# Side-chain recognition between a helical minibinder and a lipoprotein

The starting design was a 75-residue minibinder that laid two helices across the strands and loops of its target, a lipoprotein or possibly one domain of it. All structures and binding effects described here were computed, and none was measured.

Target sequence: MKLDKKLAIARRNQELGGAVLGVNNCHFAALNTNKNIWWFDIPLARLAIGQYEWVHLLLHTPSTDELLHVKVTTAFLREKREGMVVRATHKRTPTMSLELSADKDSFLQDVRPTGTGVNFVSFLQK

Starting binder: QEDPPGASPAAQRERRYQRYYEKKDDMEDAYERLMAQAGPGGAAAVERQLEADIQDLKQEAHEDEAELERRQRQQ

Folding the sequences together gives this model.
């Protein structure tokens, strides 16, 4: 089943019982079955002190229609920044690039090459 | 696009990621123009299409990386 960011936010907000997630604090990815990962690019500006307390990641598995929700503090992302890949081009602001594994033995570990393998499983929401 | 002769496996992989980000930049530039033409009532649909196209670019990038890994094992 195909899902997009707006539909994913709406589905999760319904499960949460309110308008908790918005387009400005949430990121969405569908599972990449070739590598078995979810890929996120999070603008570094989103991590600025005093702007947002949380980053929400919605991870969709189209084959099962499962939607996972990771809720992580911007403080944690700033703390772990040196262990993550940051990309910039001359045209766009820098992003923190994450590839979160769907493999059972490395579940929600960032497996982006040259990253240090920060794991996000403790931030998984029920 | 071919890798330079003698490029390390890591350099080959990095070139695939750079190609993705360059394509994404070009795509976002094109969509900025569409956003400007759509006005407030059409902007949401344009943004949804951009996000869908970015997911397609990510899929393409991972297919390129998978092919690269296969070739490197055969060398």
């Amino acid at each position: 089943m195909k899902l997009d960011k707006k539909l994913a936010i709406a589905r999760r907000n319904q499960e949460l019982g309110g308008a908790v997630l918005g387009v400005n604090n949430c990121h969405f990815a569908a599972l990449n079955t070739n590598k078995n990962i979810w890929w996120f690019d999070i603008p570094l500006a989103r991590l600025a002190i005093g702007q947002y307390e949380w980053v929400h990641l919605l991870l969709h598995t189209p084959s099962t229609d499962e939607l996972l929700h990771v809720k992580v503090t911007t403080a944690f992302l700033r703390e772990k920044r040196e262990g993550m890949v940051v990309r910039a081009t001359h045209k766009r602001t820098p992003t923190m690039s994450l590839e979160l594994s769907a493999d059972k033995d490395s579940f929600l570990q960032d497996v982006r090459p040259t990253g240090t393998g920060v794991n996000f499983v403790s931030f998984l929401q029920k | 696009q071919e890798d330079p002769p003698g490029a390390s496996p890591a350099a080959q992989r990095e070139r695939r990621y750079q190609r993705y980000y360059e394509k994404k930049d070009d795509m976002e530039d094109a969509y900025e123009r569409l956003m400007a033409q759509a006005g407030p009532g059409g902007a949401a649909a344009v943004e949804r299409q951009l996000e869908a196209d970015i997911q397609d670019l990510k899929q393409e990038a991972h297919e390129d990386e998978a092919e690269l890994e296969r070739r490197q094992r055969q060398q």

Both helices met the target's Trp39, a strand residue surrounded by the binder's Tyr17, Tyr20, Lys58, Ala61 and His62. On the first helix, Tyr17 and Tyr21 also formed hydrogen bonds, and a run of acidic residues faced the target's Lys91 and Arg92. The second helix passed the target loop carrying Asn32 and Lys35 and reached toward the target's Lys5.

Each mutant of the binder was compared with its parent sequence, meaning the best design up to that point.

## Tyrosine 17 to glycine

Predicted affinity fell for the tyrosine 17 to glycine mutant. The tyrosine had rested against the target's Trp39, Arg112 and Pro113 and hydrogen-bonded to Glu99, and without it no reliable pose emerged. Glycine offered neither ring nor hydroxyl and may also have loosened the helix.

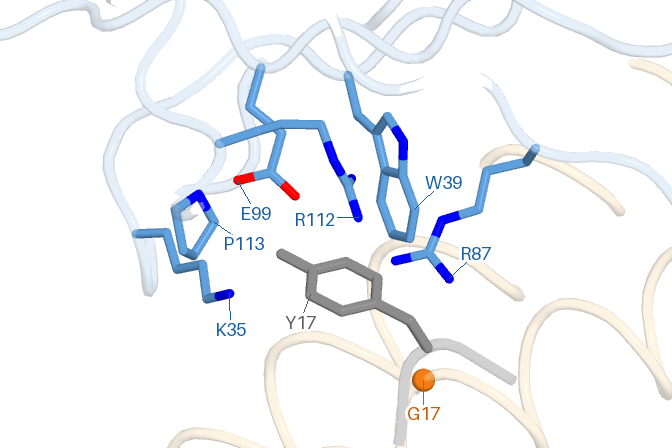
Tyrosine 17 to glycine, with the old side chain in gray, the new residue in orange and target residues, including Trp39, Glu99, Arg112 and Pro113, in blue. In every panel, a dashed line is a polar contact in that particular model; the description keeps to bonds found in a majority of the models.

## Tyrosine 20 to tryptophan

Changing tyrosine 20 to tryptophan undermined the modelled interaction. Tyr20 had lain against the target's Trp39, whereas the mutant could not be placed with confidence. The larger indole may have been too bulky for that space.

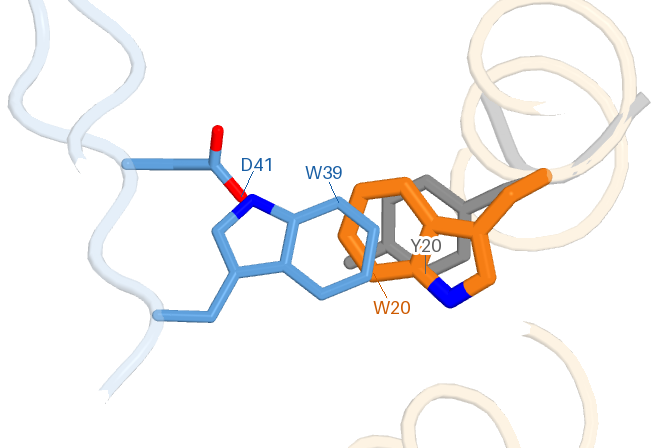
Tyrosine 20 to tryptophan, beside the target's Trp39 and Asp41.

## Tyrosine 21 to phenylalanine

The binding prediction for tyrosine 21 to phenylalanine was a loss. Tyr21 had hydrogen-bonded to the target's Asp41, Ser97 and Arg112 while packing against Asp41 and Arg87. Removing only its hydroxyl left the pose uncertain, suggesting that those hydrogen bonds helped seat the helix.

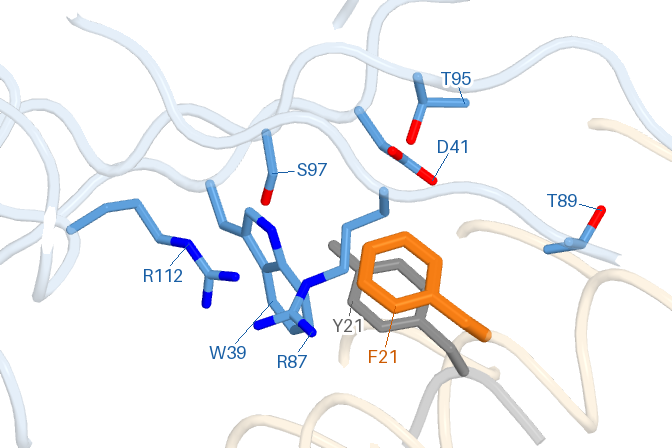
Tyrosine 21 to phenylalanine, among the target's Asp41, Arg87, Ser97 and Arg112.

## Tyrosine 17 to aspartate

Computed affinity dropped on mutating tyrosine 17 to aspartate, and no dependable complex was found. The short carboxylate probably could not replace the ring against the target's Trp39 and Pro113, and it may have repelled Glu99, the tyrosine's hydrogen-bond partner.

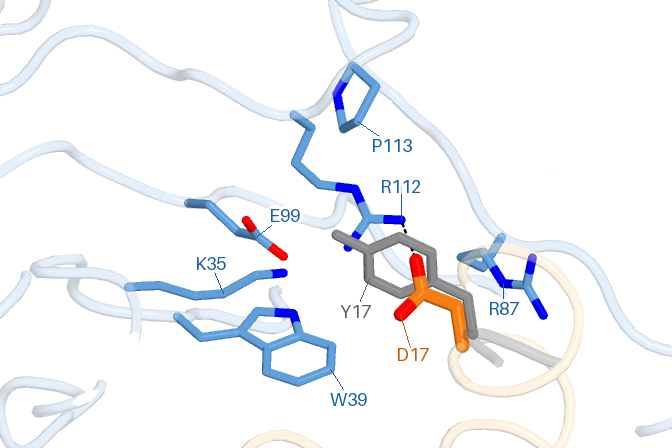
Tyrosine 17 to aspartate, with the target's Trp39, Glu99, Arg112 and Pro113.

## Tyrosine 20 to glycine

With tyrosine 20 changed to glycine, the predicted interaction weakened. The ring that had met the target's Trp39 was gone, and the binder found no well-defined position. Lost packing and a more flexible helix could both have contributed.

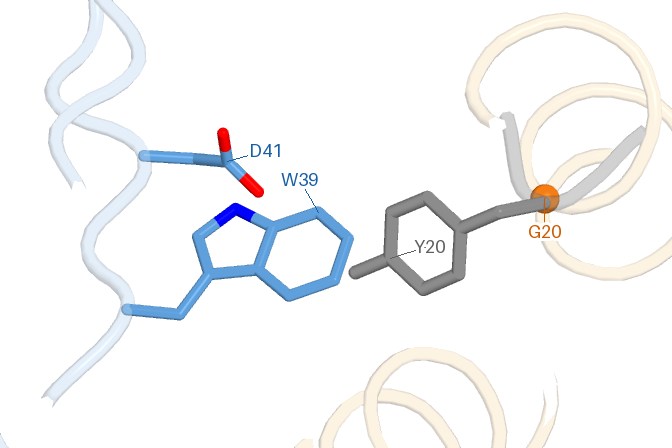
Tyrosine 20 to glycine, laid onto the parent's pose near the target's Trp39 and Asp41.

## Lysine 58 to isoleucine

Lysine 58 to isoleucine registered as a loss in computed binding. From the second helix, the lysine had both packed against the target's Trp39 and hydrogen-bonded to its backbone. Isoleucine, shorter and without a side-chain donor, could not do both, which may explain why no convincing pose remained.

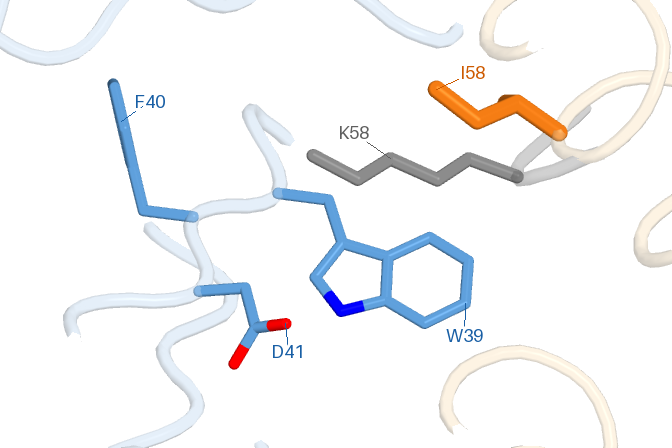
Lysine 58 to isoleucine, alongside the target's Trp39, Phe40 and Asp41.

## Glutamate 32 to leucine

Expected affinity went down for glutamate 32 to leucine. The glutamate, late in the first helix, had formed a salt bridge with the target's Arg92, and the mutant's placement was unresolved. A neutral hydrocarbon was presumably a poorer match for this basic loop.

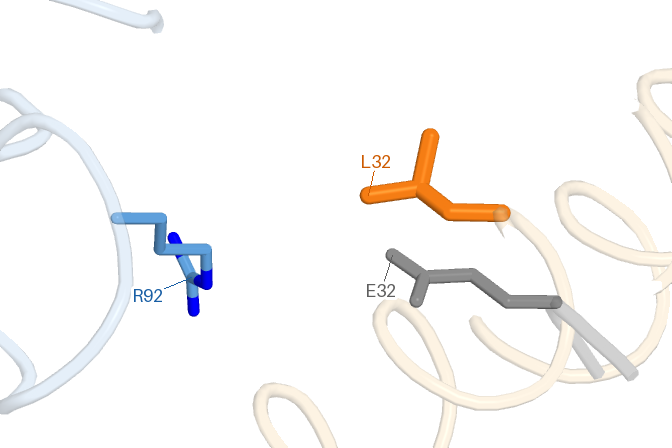
Glutamate 32 to leucine, near the target's Arg92.

## Tyrosine 20 to phenylalanine

Tyrosine 20 to phenylalanine left the modelled interaction essentially undisturbed. The new ring still packed against the target's Trp39, although the binder's Lys24 lost its salt bridge to the target's Asp41. Position 20 thus appeared to need a ring of this size more than a hydroxyl. The starting design remained the parent sequence.

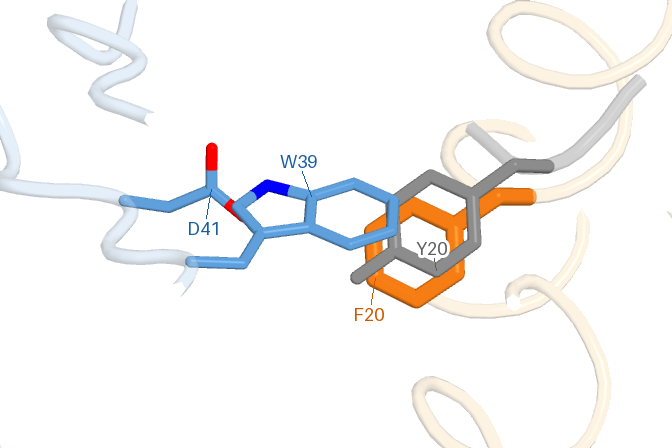
Tyrosine 20 to phenylalanine, with the target's Trp39 and Asp41.

## Tyrosine 21 to arginine

The computed verdict on tyrosine 21 to arginine was a loss of binding. No trustworthy pose replaced the tyrosine's network with the target's Asp41, Ser97 and Arg112. Arginine might have paired with the aspartate, but it also brought positive charge toward the target's Arg87 and Arg112.

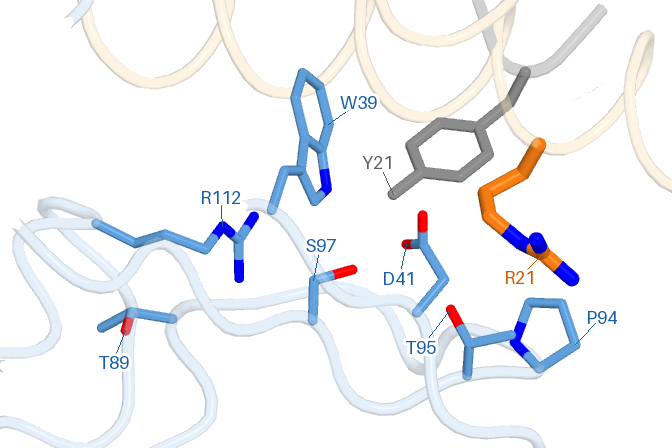
Tyrosine 21 to arginine, with the target's Asp41, Ser97 and Arg112.

## Alanine 44 to aspartate

Predicted affinity rose for alanine 44 to aspartate. The alanine, on the second helix, had only grazed Lys6 in a helix of the target, whereas aspartate formed a salt bridge with it. The gain probably came from pairing a charge that already lay within reach. This mutant became the parent sequence.

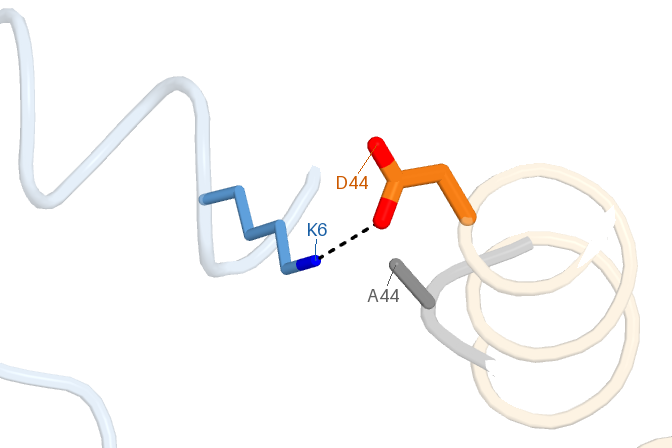
Alanine 44 to aspartate, beside the target's Lys6.

## Tyrosine 17 to arginine

Mutating tyrosine 17 to arginine weakened the computed interaction. In the new parent, the tyrosine hydrogen-bonded to the target's Lys35 and Glu99. Arginine stayed against the target's Trp39 and made a salt bridge to Glu99, but it gave up packing with Arg112 and Pro113 and sat near the like charge of Arg112.

The binder's Arg13, Gln18 and Tyr21 also lost contacts with the target's Pro113, Arg87 and Arg112, respectively. The new ion pair apparently did not repay this disruption.

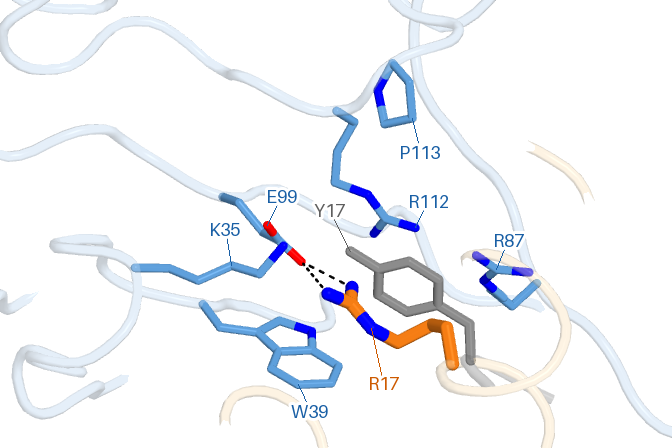
Tyrosine 17 to arginine, among the target's Trp39, Glu99, Arg112 and Pro113.

## Tyrosine 21 to arginine, with Asp44 present

On this parent, the binding prediction for tyrosine 21 to arginine was a large loss. The tyrosine had still linked the target's Asp41, Ser97 and Arg112, and the mutant again lacked a credible pose. The distant salt bridge from Asp44 seemed unable to compensate.

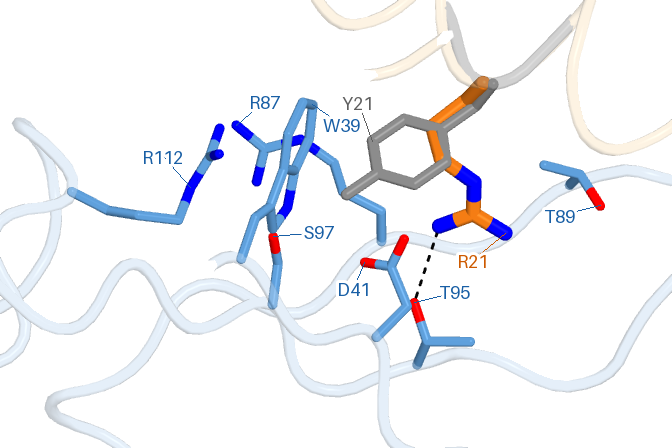
Tyrosine 21 to arginine, near the target's Asp41, Arg87, Ser97 and Arg112.

## Tyrosine 21 to phenylalanine, with Asp44 present

Modelled affinity fell sharply for tyrosine 21 to phenylalanine. Without the hydroxyl that bonded to the target's Asp41, Ser97 and Arg112, the complex was again poorly defined. The same substitution had been tolerated at position 20, so neighbouring tyrosines appeared to serve different roles, one mainly packing and the other also supplying a well-placed polar group.

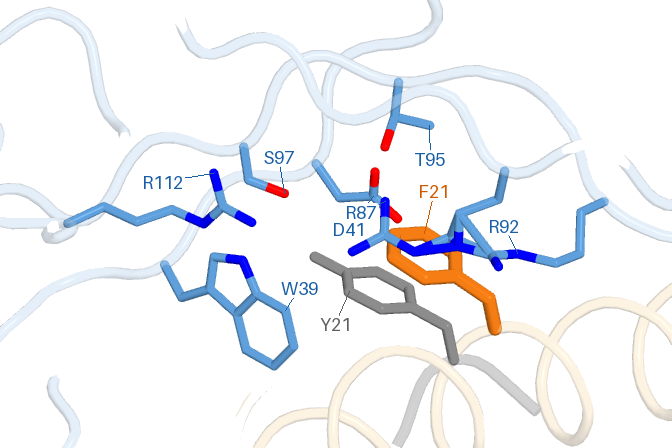
Tyrosine 21 to phenylalanine, with the target's Asp41, Arg87, Ser97 and Arg112.

## Glutamine 18 to tryptophan

Glutamine 18 to tryptophan severely undermined the predicted interaction. The glutamine, on the first helix, had hydrogen-bonded to the target's Arg87, while tryptophan merely brushed the adjacent Ala88. Trading a polar contact for a largely unpacked ring was plausibly costly, though the contacts did not fully explain so large a drop.

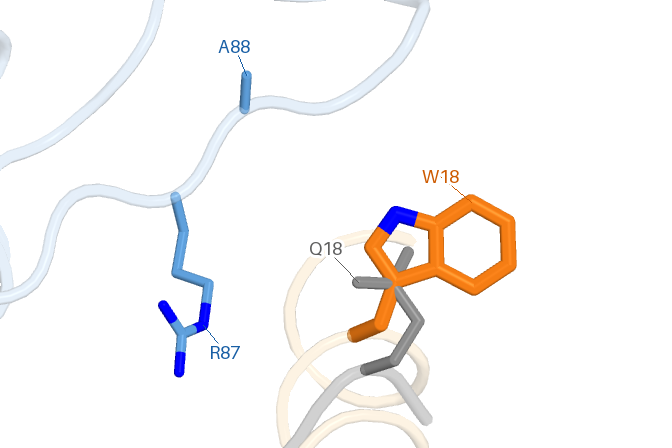
Glutamine 18 to tryptophan, beside the target's Arg87 and Ala88.

## Glutamate 65 to leucine

Glutamate 65 to leucine registered as a gain in computed binding. The glutamate had packed against the target's Lys35 and paired with its charge, yet leucine made no lasting target contact. Instead, the binder's Glu69 took over the salt bridge, and its Gln55 gained a hydrogen bond to the backbone of the target's Ala30.

The benefit was therefore probably indirect, through a resettled second helix or leucine's strong helical preference. Leu65 joined Asp44 in the parent sequence.

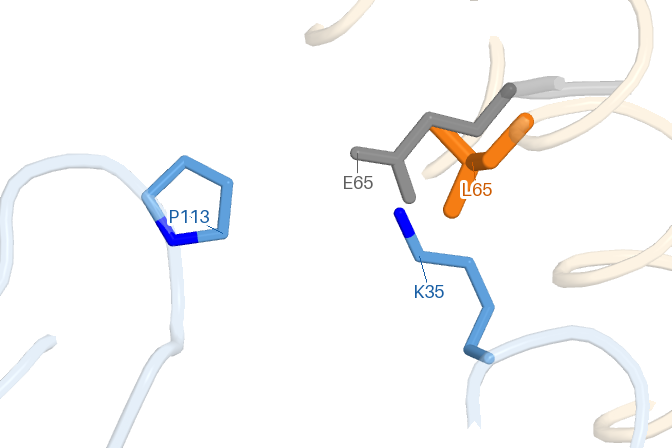
Glutamate 65 to leucine, with the target's Lys35 and Pro113.

## Histidine 62 to arginine

Expected affinity declined for histidine 62 to arginine. The histidine had hydrogen-bonded to the target's Asn32 and Glu99 and nestled against Asn32, Lys35, Ile37 and Trp39. Arginine formed a salt bridge with Glu99, but lost the Asn32 hydrogen bond and Ile37 contact and approached the positive Lys35.

Elsewhere on the binder, Tyr20 and Lys58 gained hydrogen bonds while Gln55 lost its own. On balance, the compact imidazole seemed to fit better.

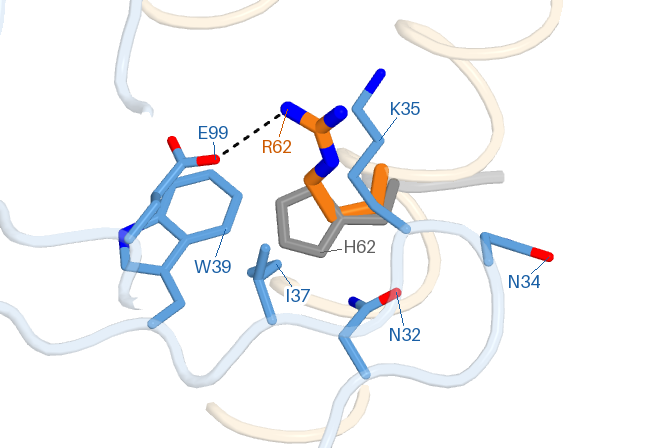
Histidine 62 to arginine, among the target's Asn32, Lys35, Ile37, Trp39 and Glu99.

## Glutamate 63 to alanine

Changing glutamate 63 to alanine reinforced the modelled interaction. Both side chains only skimmed the target's Asn34, so their own contacts did not explain the gain. The backbone of the binder's Lys58 acquired a hydrogen bond to the target's Asn32, and alanine may have steadied the second helix. Ala63 was carried into the parent sequence.

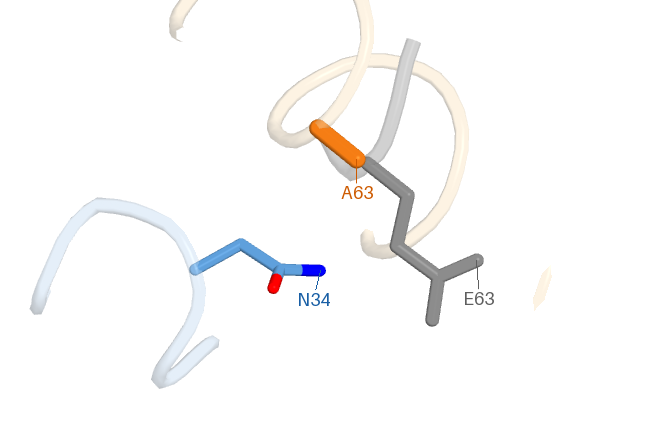
Glutamate 63 to alanine, near the target's Asn34.

## Tyrosine 17 to tryptophan

The binding prediction for tyrosine 17 to tryptophan was a heavy loss, with no secure pose. The indole probably could not fit among the target's Trp39, Arg112 and Pro113 while reproducing the tyrosine's hydrogen bond to Glu99.

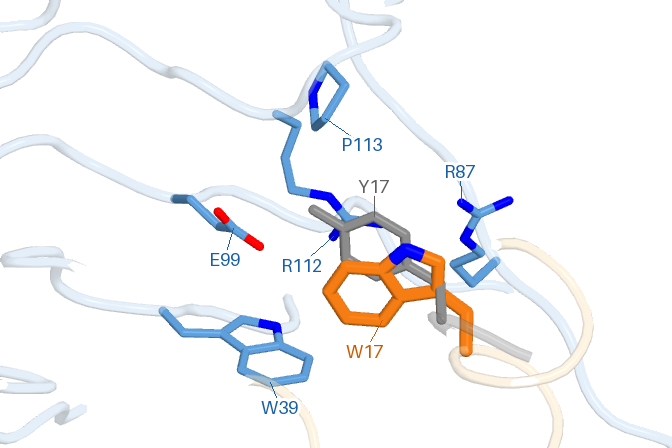
Tyrosine 17 to tryptophan, with the target's Trp39, Glu99, Arg112 and Pro113.

## Histidine 62 to isoleucine

Predicted affinity went down for histidine 62 to isoleucine. Isoleucine preserved packing against the target's Asn32, Lys35, Ile37 and Trp39 but dropped the hydrogen bonds to Asn32 and Glu99, suggesting that packing alone was insufficient. The binder's Tyr17 also left the target's Pro113, and the backbone bond from the binder's Lys58 to Asn32 vanished. Separating the like charges of the binder's Glu51 and the target's Asp4 did not make up the difference.

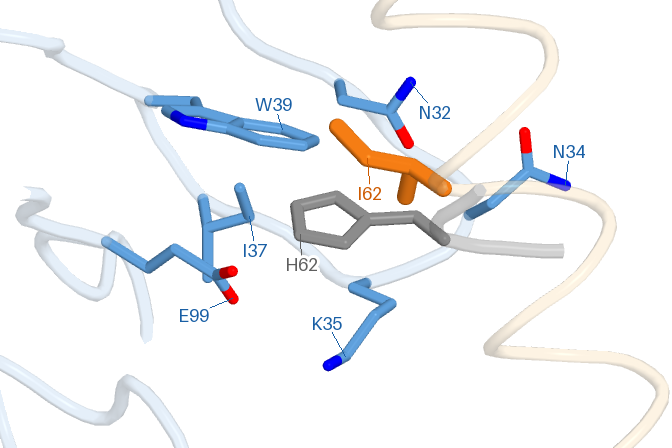
Histidine 62 to isoleucine, among the target's Asn32, Lys35, Ile37, Trp39 and Glu99.

## The resulting design

The best design combined alanine 44 to aspartate, glutamate 63 to alanine and glutamate 65 to leucine, all on the second helix. Its predicted binding was far better than that of the starting design, and its interface was modelled with confidence.

Final binder: QEDPPGASPAAQRERRYQRYYEKKDDMEDAYERLMAQAGPGGADAVERQLEADIQDLKQEAHADLAELERRQRQQ

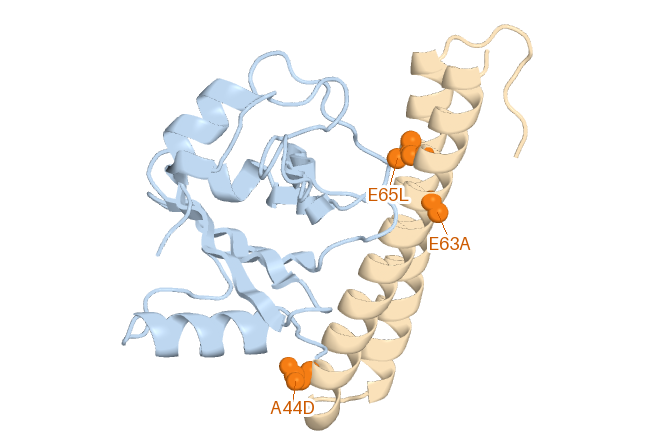
The whole final complex, with the target in pale blue, the binder in pale orange and the side chains that differ from the start as orange spheres.

## What the target asked of a binder

The predictions favored a core built around the target's Trp39, using side chains that combined packing with hydrogen bonding. These were the binder's Tyr17 facing the target's Glu99, Tyr21 linking the target's Asp41, Ser97 and Arg112, Lys58 reaching the Trp39 backbone, and His62 bridging the target's Asn32 and Glu99. Position 20 accepted either tyrosine or phenylalanine.

Around that core, they favored aspartate at 44, opposite the target's Lys6, and glutamate over leucine at 32, although its salt bridge was absent from the final interface. At 63 and 65, uncharged helix-forming residues were preferred to glutamate despite making little target contact.

The changes to avoid, by these predictions, were glycine at 17 or 20, aspartate at 17, tryptophan at 17, 18 or 20, and nonpolar replacements at 21, 58 or 62. Arginine was also disfavored at 17, 21 and 62, probably in part because the acidic partners it could reach had basic neighbours on the target.